# Shaping a nanobody against a RelE/ParE family toxin

The surface this nanobody covers is mostly helical, with a short stretch of strand, and mixes nonpolar side chains with charged ones. It belongs to a type II toxin-antitoxin system RelE/ParE family toxin from Christensenella. All structures and binding outcomes here are computational estimates, and none has been measured.

Target sequence: MGYKVRLTESARKDLRGIGDYIYFDLKEPETSRDIVQGILDSAEALRETPARHEFIDNKVLAKMGVRKQYYKNYVVFYRIIETALEVQIFAILHMRVDAKAVLIKRLK

Starting nanobody: QVQLQESGGGLVQAGGSLRLSCAVSGIPFSRTHSYWYRQAPGKQRELVAIIYILGLTLYADSAKGRFTISRDNTKNTVYLQMDNLKPEDTAVYYCNAKINGTSYWGQGTQVTVSS

The two are predicted to dock like this:
């Protein structure tokens, strides 16, 4: 018995943007596929033990249940919706991005 | 014993439609990333479309707006709906599934678009 993993539309757009940038702008199609696959494989693995990863290091967001998981230079931000047994991935950002404003906006 | 079986190819007039299917067995299909490639005579194999796990899709420029990749996890099948076909789409179409860093290939299905 595990959780379902779901990407919000915003998270899907984040990941499409990452993949498209590497594929078309950097002209590295294999790297693009590897990065997108790796992020999604890492996200799918959350279905087993989603509470294992730490809360984000921001008190307001952590109180809202925001957690993070890294894959290479990218961070997957998610919440656990216990009533639905769902891991909701709502942002996927490069680690150099200041995520606070983005995450707050997407939560309300 | 991983098997990928493409079907649905054939001869169609320009402007027509075809739906390709790829039935996958021997691996956990819901954890695979699925691809369609094509290869025309004398050309290099090229990507047509990807459907990753969790439903994210990517299309080559030549396929955008005309082709749709989809999957049905209950049937362990990935599809390529091809609309408004052009003679330039004539090729052998190959299904590919990737899991845990390993790729598996089907044998291909011929699509021929006549003018």

Numbering runs sequentially along each chain, not by an antibody scheme. At the start, the binder's CDR2 residues Y52, I53, L54 and L56 gather around target L40. In CDR1, H33 and Y35 hydrogen-bond to target D41 and Q37 respectively, while K98 in CDR3 forms a salt bridge with target D34. Each trial is compared with the baseline, the best design so far.

## Trial 1

What follows from swapping I to T at position 53, in CDR2?

Result: Predicted affinity falls sharply. Binder I53 rests against target L40, D41 and E44, whereas the variant has no reliably modelled pose. Threonine is smaller and more polar, so it probably covers L40 less well. The baseline keeps I53.

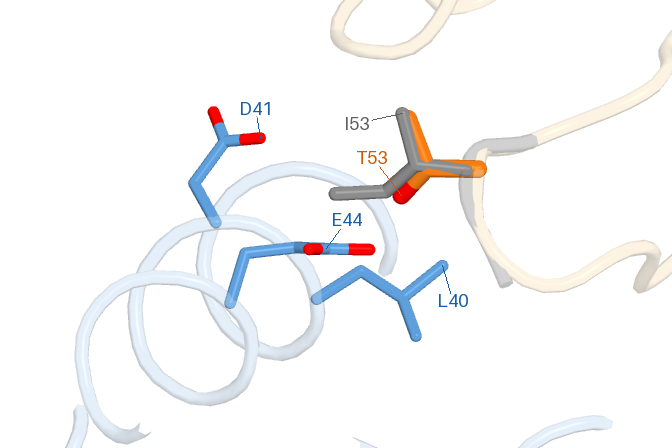
I to T at position 53, with the old side chain gray, the new one orange, and target L40, D41 and E44 blue. Only one of the repeated predictions is pictured each time, with dashes for its possible hydrogen bonds; only those that persist from model to model count as bonds in the text.

## Trial 2

How does CDR2 fare with G to D at position 55, L to F at position 56 and T to I at position 57?

Result: The set is predicted to boost binding greatly, and it becomes the baseline. Binder F56 keeps leucine's contacts with target L15, R16 and L40, and trades R12 for V36. I57 gains a backbone hydrogen bond to target R16, while D55, like the glycine, only grazes target R12.

Elsewhere, binder H33 takes over packing against target D41 from I53, and binder L47 reaches target R33. The K98 salt bridge disappears, and binder R31 nears the like-charged target R47. The larger ring may fill the nonpolar patch better, but no swap can be credited alone.

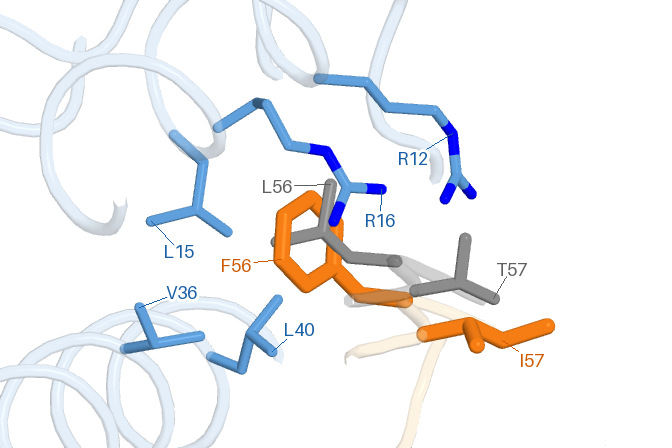
L to F at position 56 and T to I at position 57, beside target R12, L15, R16, V36 and L40.

## Trial 3

What does Y to K at position 52, in CDR2, do?

Result: It is expected to hurt badly and is dropped. Binder Y52 lies against target V36, Q37 and L40 and hydrogen-bonds to the backbone of R33. The lysine variant cannot be placed with confidence; a flexible, charged chain plausibly suits this partly nonpolar spot poorly.

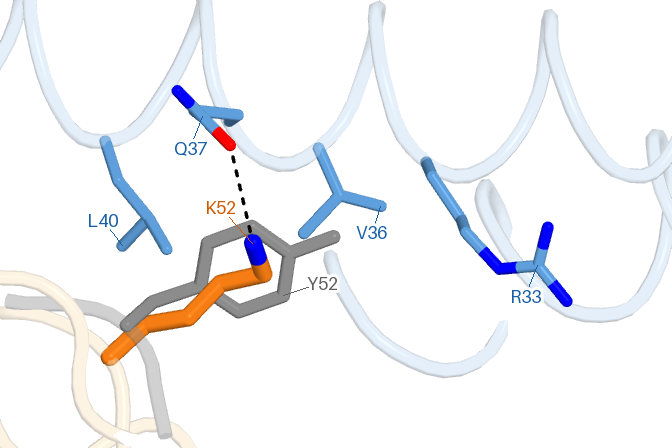
Y to K at position 52, with target R33, V36, Q37 and L40.

## Trial 4

And what about Y to G at position 52?

Result: The modelled interaction gets much weaker, so Y52 stays. Glycine merely brushes target L40, giving up the ring's packing and hydrogen bond, and binder I57 loses its bond to target R16. New contacts from binder Y35 and Y37 to target R33 apparently cannot compensate.

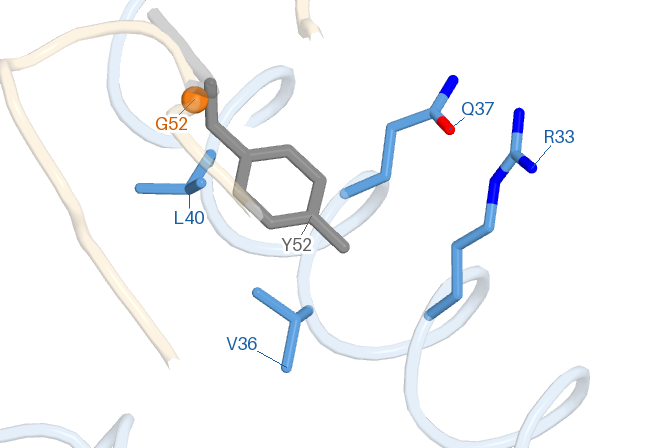
Y to G at position 52, with target R33, V36, Q37 and L40.

## Trial 5

What happens when Y to D at position 35, in CDR1, accompanies I to V at position 57?

Result: The pair is predicted to destabilize the complex and is not kept. Binder D35 exchanges tyrosine's hydrogen bond to target Q37 for a salt bridge with R33, and binder K98 pairs with target D34 again. However, binder positions 57 and 52 lose their hydrogen bonds to target R16 and R33. Salt bridges must repay the cost of shedding water, which may be why these fail to offset the losses.

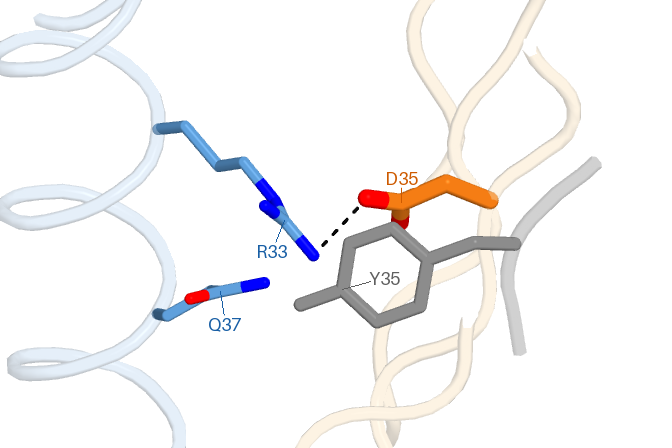
Y to D at position 35, near target R33 and Q37.

## Trial 6

What comes of Y to W at position 52, F to S at position 56 and I to N at position 57?

Result: Predicted affinity falls steeply, and the baseline stands. Binder W52 still covers tyrosine's site and hydrogen-bonds to target Q37. S56 only skims target L15 and L40, where phenylalanine packs, and N57 lacks the backbone bond to target R16. Lost nonpolar coverage is a plausible cause, though the swaps are not separated.

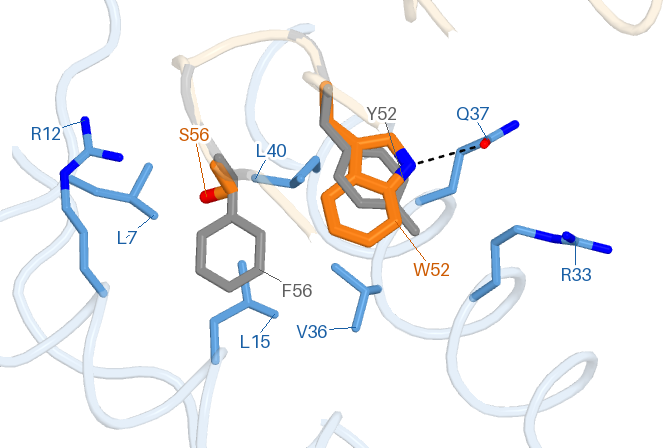
Y to W at position 52 and F to S at position 56, with target residues including L15, V36, Q37 and L40.

## Trial 7

How does the loop respond to I to P at position 53 and L to P at position 54?

Result: These swaps are predicted to diminish binding severely and are discarded. In the baseline, binder I53 touches target L40 and E44, while L54 meets target V5, L7 and L40 and makes a backbone hydrogen bond to R12. No dependable pose emerges for the variant. Proline restricts the backbone, so consecutive prolines may distort the loop.

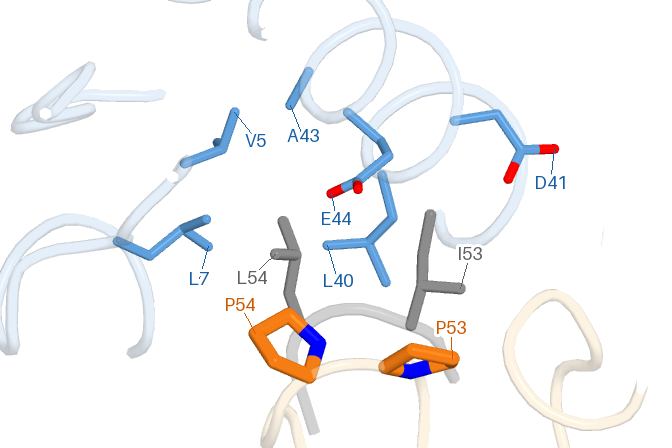
I to P at position 53 and L to P at position 54, with target residues including V5, L7, L40 and E44.

## Trial 8

What is the effect of T to G at position 102, in CDR3?

Result: This swap is expected to help, and it joins the baseline. Neither residue makes lasting contact with the target. Binder F56 gains packing against target R12, but the contacts do not explain how the swap leads to the improvement.

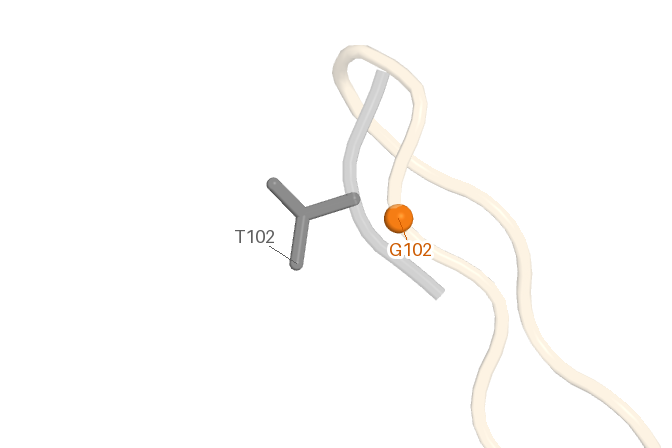
T to G at position 102, with no target residue near enough to draw.

## Trial 9

How does Y to S at position 52 turn out?

Result: It is predicted to destabilize the complex greatly, and tyrosine remains. Serine keeps a hydroxyl but hardly reaches target L40, losing the packing on V36 and Q37 and the bond to R33. The resemblance to glycine suggests that a hydroxyl is of little use here without the ring.

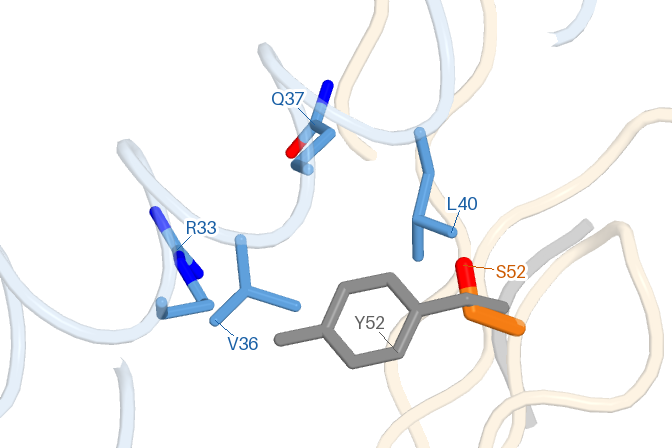
Y to S at position 52, facing target R33, V36, Q37 and L40.

## Trial 10

What does D to E at position 55, in CDR2, bring?

Result: Predicted affinity is essentially unchanged, and D55 stays. Both residues hydrogen-bond to target R12 through their backbone, which probably explains why lengthening the acidic side chain matters little.

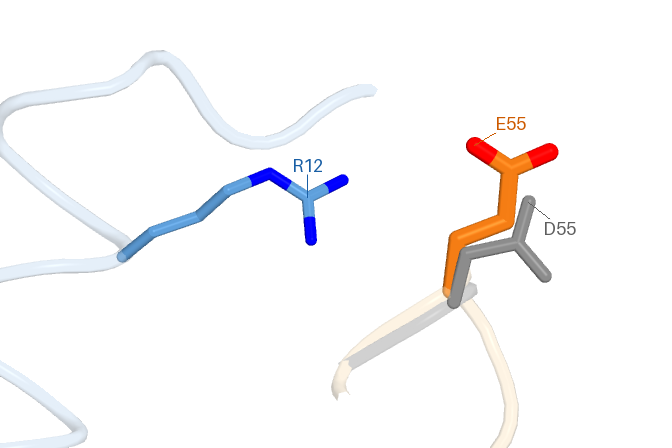
D to E at position 55, beside target R12.

## Trial 11

What follows from P to D at position 28, L to T at position 58 and I to Y at position 99, one in each CDR?

Result: The modelled interaction holds about level, and none of the swaps is carried forward. Binder positions 28 and 99 have no persistent target contact before or after, and either residue at 58 just grazes target R16. Binder Y52 loses its bond to the backbone of target R33 at little apparent cost.

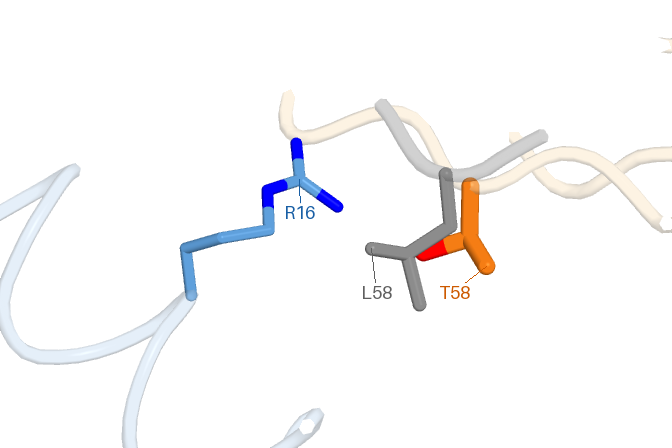
L to T at position 58, beside target R16.

## Trial 12

How do Y to I at position 52 and L to S at position 58 fare together?

Result: They are expected to hurt greatly, leaving the baseline as it is. The variant has no trustworthy pose. Since binder Y52 packs against target V36, Q37 and L40 while L58 scarcely meets target R16, the lost tyrosine is the likelier cause, though this trial cannot prove it.

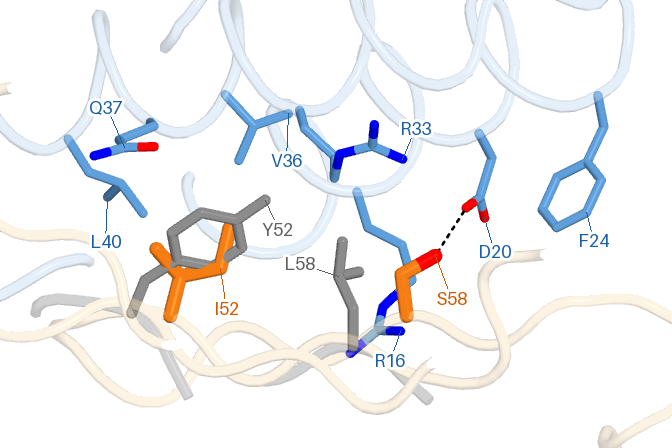
Y to I at position 52 and L to S at position 58, with target residues including R16, R33, V36, Q37 and L40.

## Trial 13

What happens with H to Y at position 33, in CDR1, and L to R at position 54?

Result: Predicted affinity falls a long way, and both swaps are dropped. Binder H33 normally contacts target Q37 and hydrogen-bonds to D41, while L54 sits against target V5, L7 and L40. The variant cannot be positioned reliably. Arginine may put charge on a nonpolar patch, and tyrosine may be too bulky for histidine's place.

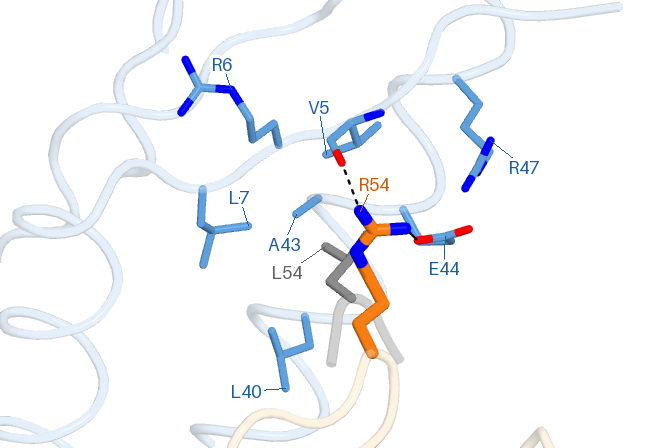
L to R at position 54, with target residues including V5, L7, L40 and E44.

## Trial 14

What comes of I to M at position 50 and L to T at position 58, both in CDR2?

Result: The modelled interaction gets stronger, and both swaps enter the baseline. Binder I50 packs against target R33, whereas M50 only brushes target Y23; position 58 still grazes target R16. Binder Y35 now rests on target R33, and framework Y37 packs against and hydrogen-bonds to target E30. Binder Y52 loses its bond to target R33, and L54 its contact with target L7.

The benefit may therefore come from neighbours settling differently. Trial 11 hints that T58 is neutral, but neither trial isolates it.

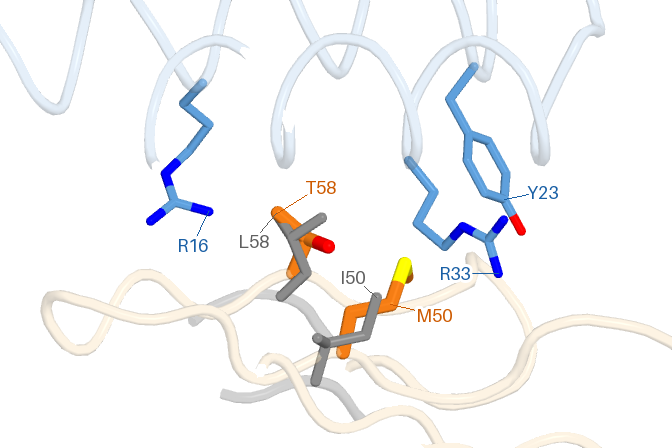
I to M at position 50 and L to T at position 58, with target R16, Y23 and R33.

## Trial 15

How does the design respond to I to G at position 53 and F to Y at position 56?

Result: The pair is predicted to diminish binding drastically and is set aside. Binder I53 covers target L40 and E44, and F56 lies among target R12, L15, R16, V36 and L40. With no credible pose for the variant, the cause is uncertain: glycine removes packing, and tyrosine may bury an unpaired hydroxyl.

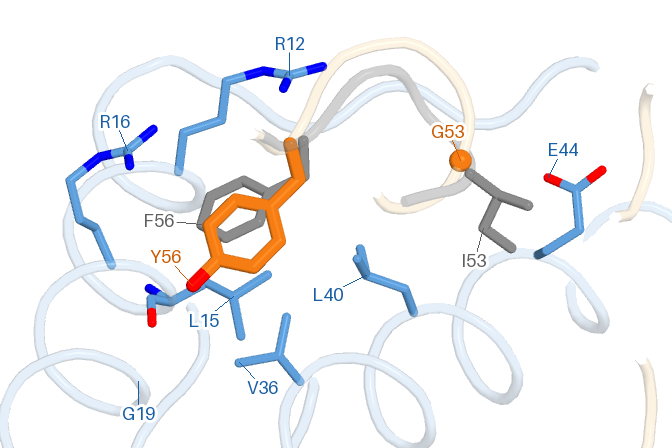
I to G at position 53 and F to Y at position 56, laid onto the earlier design's pose, with target residues including L15, R16, V36, L40 and E44.

## Trial 16

What does Y to W at position 52 do on its own?

Result: The modelled interaction gets far weaker, so Y52 is retained. Tryptophan touches the same target residues, R33, V36, Q37 and L40. Although binder L54 regains target L7, Y35 loses its hold on target R33 and Q37, and H33 stops packing against target D41. The larger ring seems to disturb these CDR1 neighbours, so it may also have contributed in trial 6.

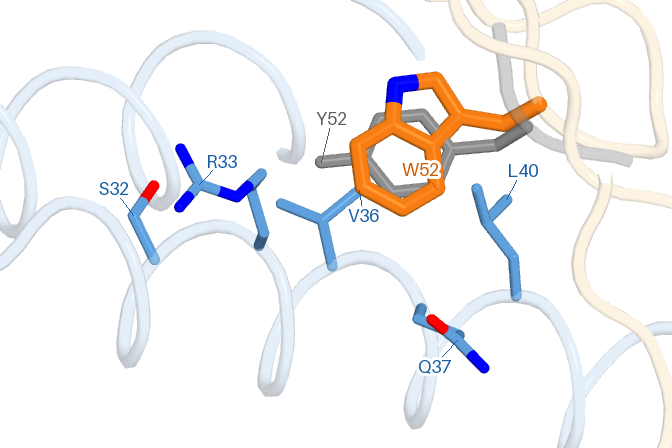
Y to W at position 52, with target S32, R33, V36, Q37 and L40.

## Trial 17

What is the effect of Y to K at position 35, I to E at position 53 and L to F at position 54?

Result: Together they are predicted to destabilize the complex severely, and none is kept. In the baseline, binder Y35 engages target R33 and Q37, I53 meets target L40 and E44, and L54 meets target V5 and L40. The variant's placement is uncertain. Repulsion is plausible, with lysine near target R33 and glutamate near target E44, and phenylalanine may add crowding.

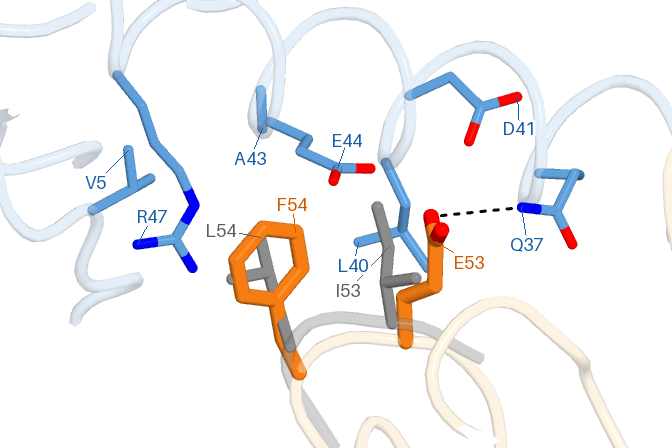
I to E at position 53 and L to F at position 54, with target residues including V5, L40, D41 and E44.

## Trial 18

What happens with Y to D at position 35, Y to V at position 52 and K to T at position 98?

Result: Predicted affinity falls heavily, and the baseline is unchanged. Binder K98 touches target Q37 but sits near the like-charged R33, so threonine might relieve some repulsion. Any relief is probably outweighed by removing both tyrosines from target R33 and Q37, although there is no reliable pose to confirm this.

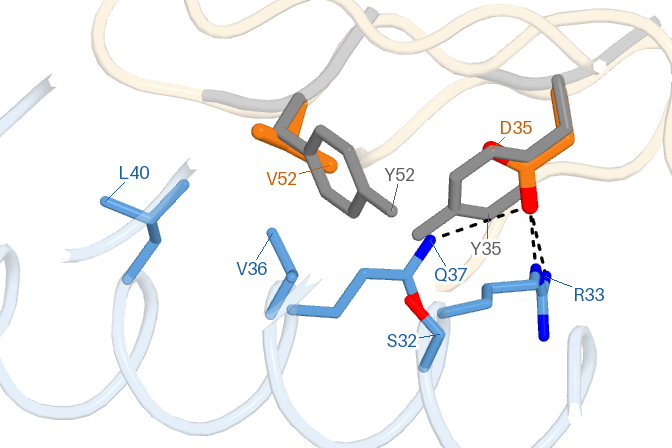
Y to D at position 35 and Y to V at position 52, with target S32, R33, V36, Q37 and L40.

## What this target wants from a binder

The best design comes from trial 14, and its predicted binding is far stronger than the starting nanobody's. It carries M50, D55, F56, I57, T58 and G102.

Final nanobody: QVQLQESGGGLVQAGGSLRLSCAVSGIPFSRTHSYWYRQAPGKQRELVAMIYILDFITYADSAKGRFTISRDNTKNTVYLQMDNLKPEDTAVYYCNAKINGGSYWGQGTQVTVSS

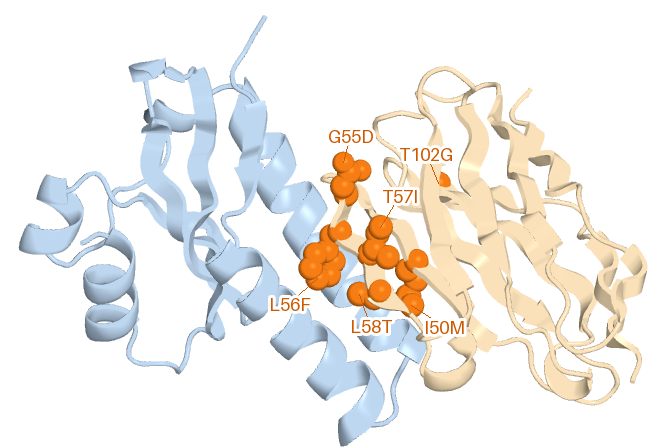
The whole final complex, with the target pale blue, the binder pale orange and side chains that differ from the start as orange spheres.

The predictions favor a largely nonpolar CDR2 cluster around target L40: tyrosine at binder position 52, isoleucine at 53, leucine at 54 and phenylalanine at 56. Single swaps support Y52 and I53, while the evidence for L54 and F56 comes from combined swaps. Backbone hydrogen bonds from binder L54 and I57 tie this loop to target R12 and R16.

Around that cluster, the favored design uses rings that can hydrogen-bond: binder H33 to target D41, Y35 to target Q37, and Y37 to target E30 and R33. The binder's framework extends the interface, with L47 on target P29 and R33, and D61 and K64 on target F24.

The predictions argue against shrinking, enlarging or charging binder position 52, against polar residues or prolines at 53 and 54, and against giving up established hydrogen bonds for new salt bridges. Above all, they favor keeping target L40 closely covered by aromatic and branched nonpolar side chains.